Engineer: The target is an amino-acid acetyltransferase from Planctomycetota, possibly one domain of it: MPAGIQIRQATPSDAATIHALMRPYVMQRLLLARTEAEVIELTRHGFVAFLMDGEREGRLVGFSAVEIYSPKLAELQCLAVHHEYQGTGVGRALVRQCVERAKNLNVMEVMAISSSEKFLQGCGFEFSLPDQKKALFCQLRPRPKE

The starting antibody Fv is: VH: EVQLVESGGGLIQPGGSLRLSCAASGFTFSNYAMSWVRQAPGKGLEWVSVIYRSGNTYYADSVKGRFTISRDNSKNTLYLQMSSLRAEDTAVYYCARRLLGSLDYWGQGTMVTVSS VL: DIQMTQSPFTLSASVGDRVTITCRASQSIDNYLNWYQQKPGKAPKLLIYAASKLESGVPSRFSGSESGTDFTLTISSLQPEDFATYYCQQSFSPLLTFGQGTKVEIK

Folding the sequences together gives this model.
């Protein structure tokens, strides 16, 4: 756990700040845009990293969610860390919390769809082997443009 | 009480080098990003550089390649190594604590004059 | 770079006046906008962070608001100690940028 930072479960009242944390990632096309209502729903399955410094206590510096699809599968979603806190272990701590939640719910696997594969491999994620099942996508609607 | 005290300013000729220091106290220095901001006489504020708690650094285009920001967390000290100094670098240089991009505590500044 | 366009550059006002200073960002910066006060010969002082949140110890006559890329600092009833130069600054980018400043002078 990074110094001066703790993690708690997100609440709906965090949604506006989470939306702001995600926005640089959306502008870089690293995350898909979400409405405020969708972000509120993410808080049900998400965690925030926040400052423990008394003068700035409670300010959010990161977010990630884990959606539980079934006893067999969950998905890590919407990892966003404020750029001042990137590379300090905040992202890893959020991912660990999300994985632990899935583990405590007896989910078999957590997947991630991300361009940050080396980071996630350092968090215990692996690519499927060539002889294992693959994820395939059928696009039903055009992706939102910038 | 948060305190930031800059030192190392002075008169230097163009092309010269100078190192600024900022002594920090009253907070856990290693938990914060730190910035340098400068102000030429009679002019507005110009952000110069930042060093994050991760060690990542960023620079304004006007100083990139000539200035190097660094920190020593064991000494609670921020540094700015300036080289290839120009007349337009003449300014008061402020050390500032940075949190989520806001500069919530500032030193009183140290004057750097670059003149032949 | 994200440019911050501040207006007016100079403002003349009397004690008790309502003062409004504006700042426009060249792109969306969400609420990553800060306001600073600077008196002659002194370092700047943070007044408002996150567009609208008052820094500890700042009088309640100061307020900040946002609408899209437009940001406003308001002093509801100007006091003698408020004659100073005010700067907006975006913090959306790692590369901070300041507005040009607004000098508030006695009328």
């Amino acid at each position: 756990m990074p110094a001066g930072i703790q993690i708690r479960q997100a609440t709906p009242s965090d949604a506006a700040t989470i939306h702001a944390l995600m926005r640089p990632y959306v502008m870089q096309r690293l995350l898909l845009a979400r409405t405020e209502a969708e972000v509120i729903e993410l808080t049900r399955h998400g965690f925030v990293a926040f400052l423990m410094d008394g003068e700035r206590e409670g300010r959010l510096v990161g977010f990630s969610a884990v959606e539980i699809y079934s006893p067999k599968l969950a998905e890590l979603q919407c990892l966003a860390v404020h750029h001042e806190y990137q590379g300090t272990g905040v992202g890893r701590a959020l991912v660990r919390q999300c994985v632990e939640r899935a583990k405590n719910l007896n989910v078999m696997e957590v997947m991630a769809i991300s361009s940050s594969e080396k980071f996630l491999q350092g968090c215990g994620f692996e690519f499927s082997l060539p002889d294992q099942k693959k994820a395939l996508f059928c696009q039903l609607r055009p992706r939102p443009k910038e | 009480e948060v305190q930031l005290v800059e030192s190392g300013g002075g008169l230097i000729q163009p092309g010269g080098s100078l190192r600024l220091s900022c002594a920090a106290s009253g907070f856990t220095f290693s938990n914060y990003a730190m910035s340098w901001v400068r102000q030429a006489p009679g002019k507005g504020l110009e952000w110069v550089s930042v060093i994050y708690r991760s060690g990542n650094t960023y620079y304004a285009d006007s100083v990139k390649g000539r200035f190097t920001i660094s920190r020593d967390n064991s000494k609670n000290t921020l540094y700015l190594q300036m080289s290839s100094l120009r007349a337009e670098d003449t300014a008061v240089y402020y050390c500032a604590r940075r949190l989520l991009g806001s500069l919530d505590y500032w030193g009183q500044g140290t004057m750097v004059t670059v003149s032949s | 770079d994200i440019q911050m366009t501040q207006s007016p550059f100079t403002l003349s006002a009397s004690v008790g006046d309502r003062v409004t200073i504006t700042c426009r960002a060249s792109q969306s910066i969400d609420n990553y906008l800060n306001w600073y006060q600077q008196k002659p010969g002194k370092a700047p002082k943070l007044l408002i962070y996150a567009a609208s949140k008052l820094e500890s110890g700042v009088p309640s006559r100061f307020s900040g608001s946002e609408s899209g890329t437009d940001f406003t600092l308001t002093i509801s009833s100007l006091q003698p100690e408020d004659f100073a130069t005010y700067y907006c600054q975006q913090s959306f980018s790692p590369l901070l940028t300041f507005g040009q400043g607004t000098k508030v002078e006695i009328k």

With each chain numbered sequentially, where does it sit?

Analyst: Its heavy-chain loops cover the target's H82–T88 loop and reach A3, L51, R56 and R59. Light-chain loops meet the target's H83 and the helix carrying R23, P24 and M27. All structures and binding effects here are computed, not measured.

Engineer: What comes of heavy-chain Y52→W, S54→A and G101→M?

Analyst: Predicted binding is much weaker, with no reliable placement. Heavy-chain Y52 originally hydrogen-bonds to target H83, and G101's backbone to target E84, while S54 is peripheral. Extra bulk may crowd this loop, but the replacements cannot be judged separately.

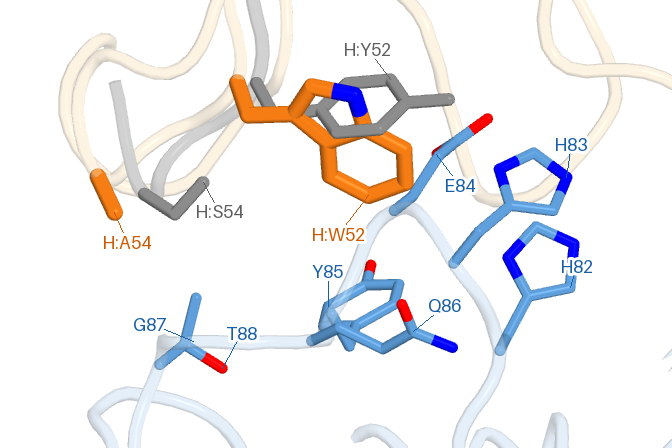
Heavy-chain Y52→W and S54→A overlaid on the earlier pose near target H82–T88, with old side chains gray, new ones orange and target residues blue. Here and below, any dashes link polar atoms that lie close in one sampled model; the description keeps to bonds found in a majority of the models.

Engineer: And heavy-chain N56→Y with light-chain S28→E and D30→E?

Analyst: This variant also has much weaker predicted binding and an uncertain pose. Light-chain D30 starts against target R23, while the other positions only graze the target. Added acid near an arginine looks reasonable, so these contacts leave the loss unexplained.

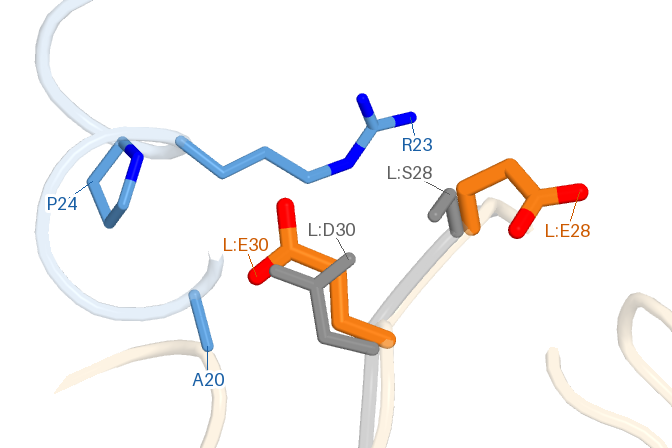
Light-chain D30→E and S28→E overlaid on the earlier pose near target A20, R23 and P24.

Engineer: How about heavy-chain A33→G with light-chain Y49→F and P94→I?

Analyst: Predicted binding is far weaker, and no dependable pose emerges. Originally, heavy-chain A33 skims target E84, while light-chain Y49 and P94 rest against target R59 and H83. Adding glycine and removing proline could loosen the loops.

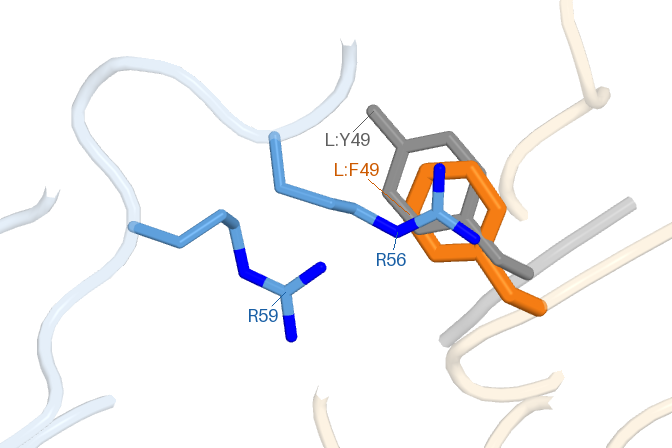
Light-chain Y49→F beside target R56 and R59.

Engineer: What about heavy-chain Y52→L with light-chain Y32→W?

Analyst: Again predicted binding is much weaker, with the placement unresolved. Leucine cannot make heavy-chain Y52's hydrogen bond to target H83. Tryptophan may also fit poorly where light-chain Y32 brushes target A20, L21 and H82.

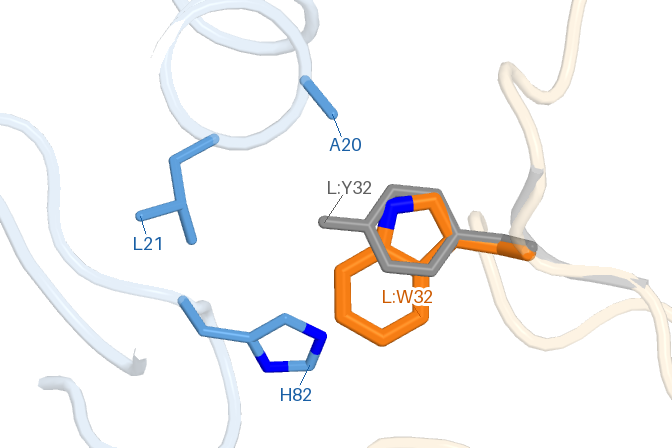
Light-chain Y32→W overlaid on the earlier pose near target A20, L21 and H82.

Engineer: Suppose we take heavy-chain R53→S and light-chain P94→H.

Analyst: The pair leaves predicted binding much weaker. Heavy-chain R53 lies against target Y85 and T88 and hydrogen-bonds to the target's A3 backbone; serine only grazes target E84 and T88. The light-chain histidine still meets target H83, making lost heavy-chain packing a plausible cause.

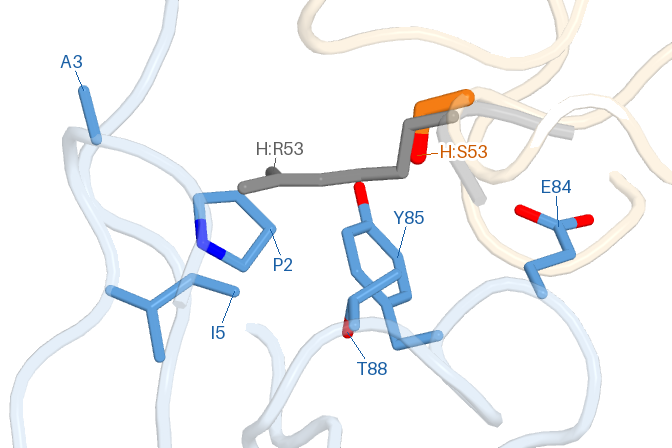
Heavy-chain R53→S near target A3, Y85 and T88.

Engineer: What do light-chain D30→K, S91→T and P94→R do?

Analyst: They make predicted binding far weaker, without a trustworthy pose. Lysine brings positive charge toward target R23, which could repel it. The other replacements enlarge residues beside target H83, so crowding is also possible.

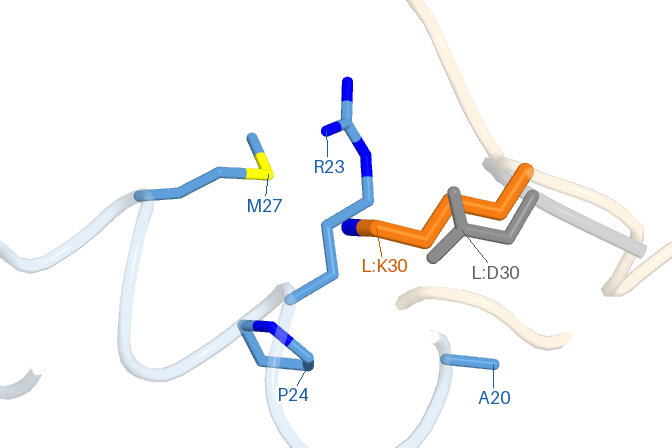
Light-chain D30→K overlaid on the earlier pose near target A20, R23, P24 and M27.

Engineer: And heavy-chain R53→I and S102→D with light-chain S28→L?

Analyst: Predicted binding is stronger, and this becomes the running best. Heavy-chain I53 gives up the hydrogen bond to target A3 but keeps the packing against target Y85 and T88, adding P2. Heavy-chain D102 turns a glancing contact with target R59 into a salt bridge. Light-chain L28 only brushes target M27. Nonpolar packing and charge pairing may both contribute.

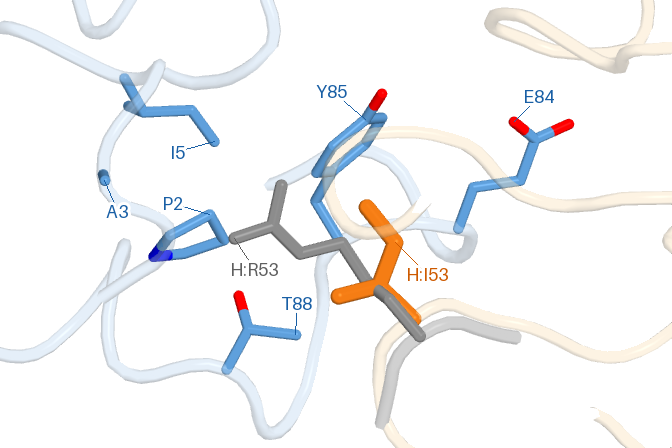
Heavy-chain R53→I near target P2, Y85 and T88.

Engineer: From there, what about heavy-chain Y52→W, S54→N and L100→Y?

Analyst: Much weaker binding is predicted, and the pose is unreliable. In the running best, heavy-chain L100 nestles among target R59, H82 and Y85, its backbone bonded to target E84. Tyrosine may be too large there, though this variant also disturbs heavy-chain Y52's contact with target H83.

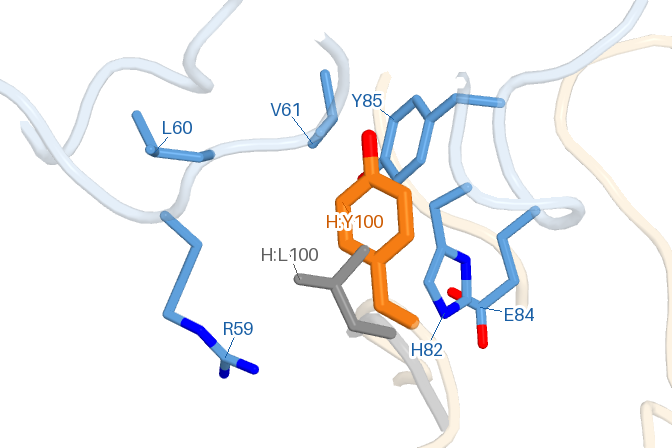
Heavy-chain L100→Y overlaid on the earlier pose near target R59, H82, E84 and Y85.

Engineer: How do heavy-chain R98→V and light-chain S93→N fare?

Analyst: Predicted binding is weaker. Valine loses heavy-chain R98's salt bridge to target E84, while light-chain position 93 stays marginal beside target H83. The missing charge pair is the likelier cause, even though heavy-chain D102 gains one with target R56.

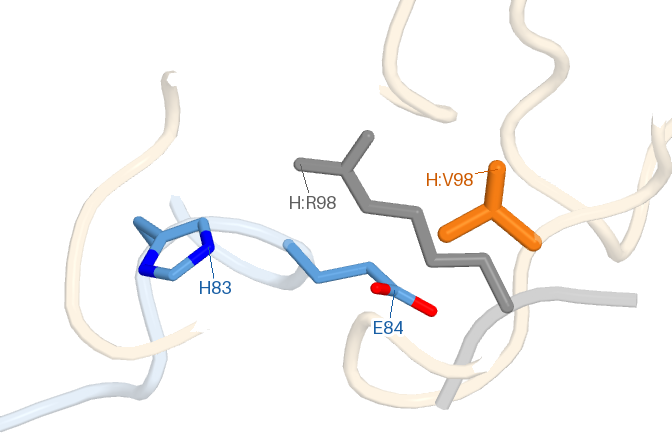
Heavy-chain R98→V beside target H83 and E84.

Engineer: What happens with heavy-chain N31→Y and light-chain F92→L?

Analyst: Together they give stronger predicted binding and become the running best. Heavy-chain Y31 keeps asparagine's contact with target L51 and backbone bond to target Y85, and its ring also reaches target G4 and D53. Heavy-chain T28 and Y32 now hydrogen-bond to that D53. Light-chain L92 still covers target P24 and M27 and restores a backbone bond to target H83. Either replacement could carry the gain.

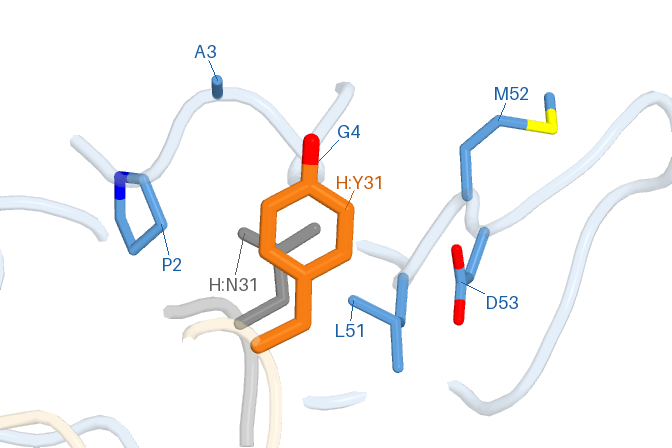
Heavy-chain N31→Y near target G4, L51 and D53.

Engineer: And heavy-chain Y32→H with L99→F?

Analyst: Here predicted binding is much weaker. Histidine keeps the hydrogen bond to target D53 but loses tyrosine's packing against target L51 and D53. Phenylalanine retains leucine's contacts with target R59 and Y85 and adds L51, R56 and V61. Touching more of the target need not mean fitting it better.

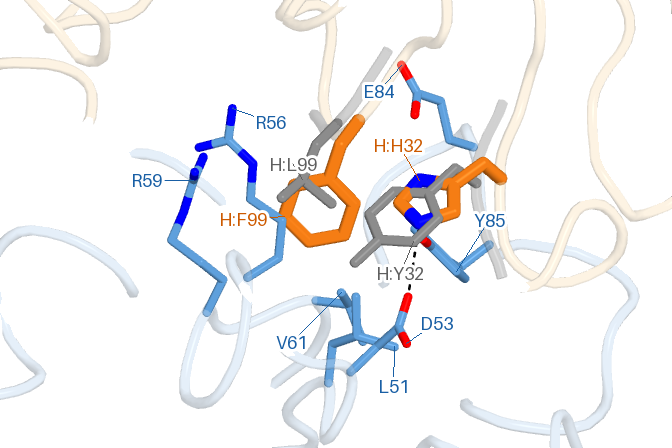
Heavy-chain L99→F and Y32→H near target L51, D53, R59 and Y85.

Engineer: What about heavy-chain Y31→F and G101→P?

Analyst: Predicted binding is far weaker, with no credible placement. Phenylalanine preserves the ring facing target G4, L51 and D53. Proline restricts the backbone and lacks an amide hydrogen, so it may disrupt heavy-chain G101's bond to target E84. That is the likelier problem, though it is not isolated.

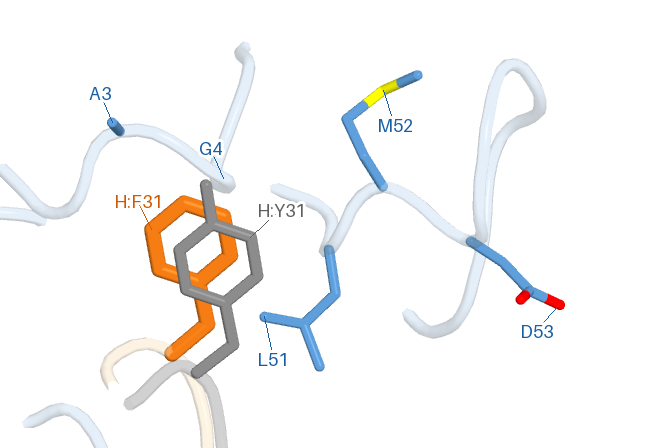
Heavy-chain Y31→F near target G4, L51 and D53.

Engineer: How does heavy-chain Y32→V with light-chain D30→N compare?

Analyst: Its predicted binding is weaker. Light-chain N30 keeps aspartate's contacts with target H19, A20 and R23. Heavy-chain V32 loses steady contact with the target, and heavy-chain T28 and Y31 lose their hold on target D53. This suggests the tyrosine supports its neighbours too.

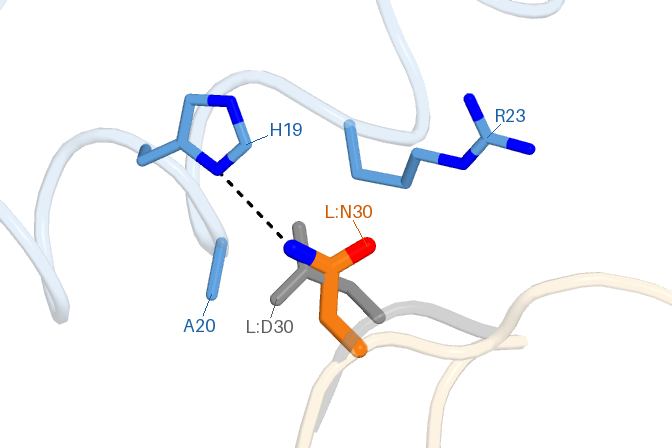
Light-chain D30→N beside target H19, A20 and R23.

Engineer: And heavy-chain F27→I with R98→L?

Analyst: Weaker binding is predicted. Isoleucine loses a faint contact with target D53. Leucine still lies against target E84 but cannot form a salt bridge. As with valine at this position, the result suggests that the charge matters.

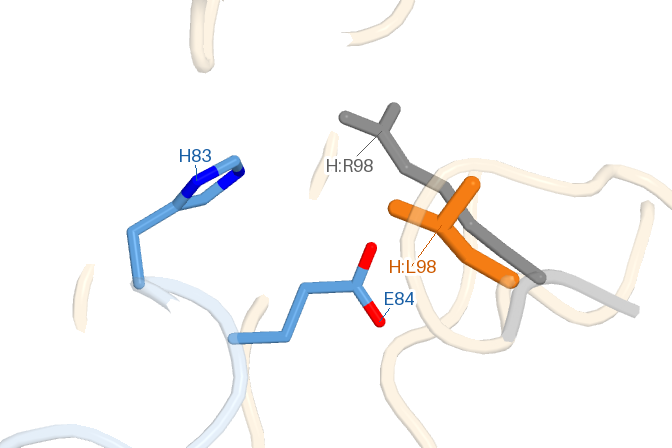
Heavy-chain R98→L beside target H83 and E84.

Engineer: What do light-chain L28→S and D30→S give?

Analyst: Predicted binding is stronger, making this the running best. Light-chain position 28 returns to serine and only skims target R23 and M27. Light-chain S30 keeps contact with target R23 but gives up H19 and A20. Meanwhile, light-chain Y32 gains packing against target P24, and heavy-chain L99 against target L51. Smaller side chains may let the antibody settle better, though the contacts do not establish that.

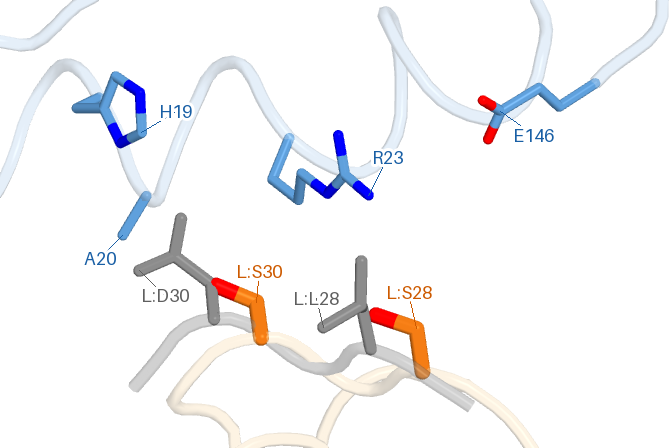
Light-chain D30→S and L28→S near target H19, A20 and R23.

Engineer: What about heavy-chain Y52→G and L99→Y with light-chain Y32→F?

Analyst: Predicted binding is much weaker, and the pose shifts. Glycine abandons target H83 and E84. Heavy-chain Y99 keeps target L51 but trades R59 and Y85 for D53. Light-chain F32 lacks the hydroxyl that bonds to the target's A20 backbone, and leaves target P24. Any of these losses could contribute.

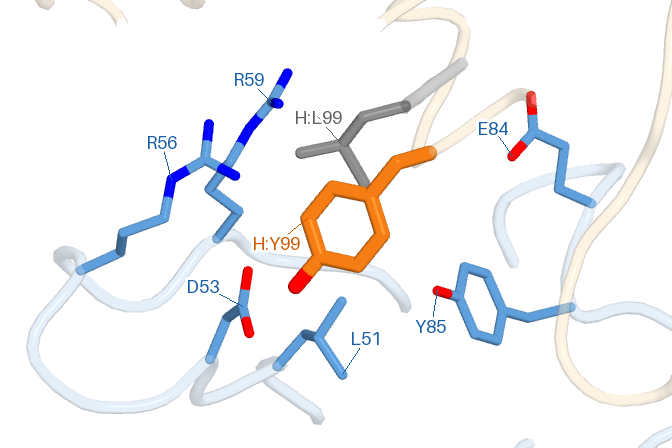
Heavy-chain L99→Y near target L51, D53, R59 and Y85.

Engineer: Which design is best overall?

Analyst: The one carrying heavy-chain N31→Y, R53→I and S102→D with light-chain D30→S and F92→L. Its predicted binding is far stronger than the start's, and its interface is modelled with confidence: VH: EVQLVESGGGLIQPGGSLRLSCAASGFTFSYYAMSWVRQAPGKGLEWVSVIYISGNTYYADSVKGRFTISRDNSKNTLYLQMSSLRAEDTAVYYCARRLLGDLDYWGQGTMVTVSS VL: DIQMTQSPFTLSASVGDRVTITCRASQSISNYLNWYQQKPGKAPKLLIYAASKLESGVPSRFSGSESGTDFTLTISSLQPEDFATYYCQQSLSPLLTFGQGTKVEIK

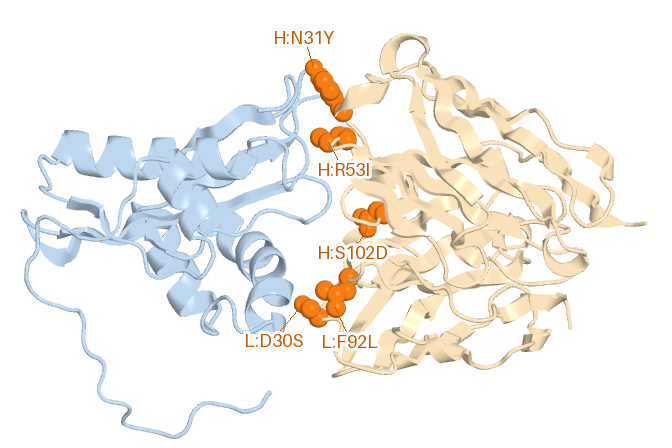
The final complex, with the target pale blue, the binder pale orange and side chains that differ from the start as orange spheres.

Engineer: So what does this target want from a binder?

Analyst: The predictions favor a close fit around target H83, E84 and Y85: heavy-chain Y52 as a hydrogen-bonding ring, R98 as a positive charge, and L100 and G101 supplying backbone bonds. Nearby, they favor heavy-chain tyrosines at 31 and 32 over target L51 and D53, nonpolar I53 and L99 against target Y85, and acidic D102 facing target R59. Along the target's helix, they favor small serines at light-chain 28 and 30, with Y32 and L92 providing packing and hydrogen bonds.

They disfavor variants that remove heavy-chain R98's charge, enlarge heavy-chain positions 99–101, or replace heavy-chain Y32, heavy-chain Y52 or light-chain P94. Because every variant combines replacements, each preference at a single position remains an inference.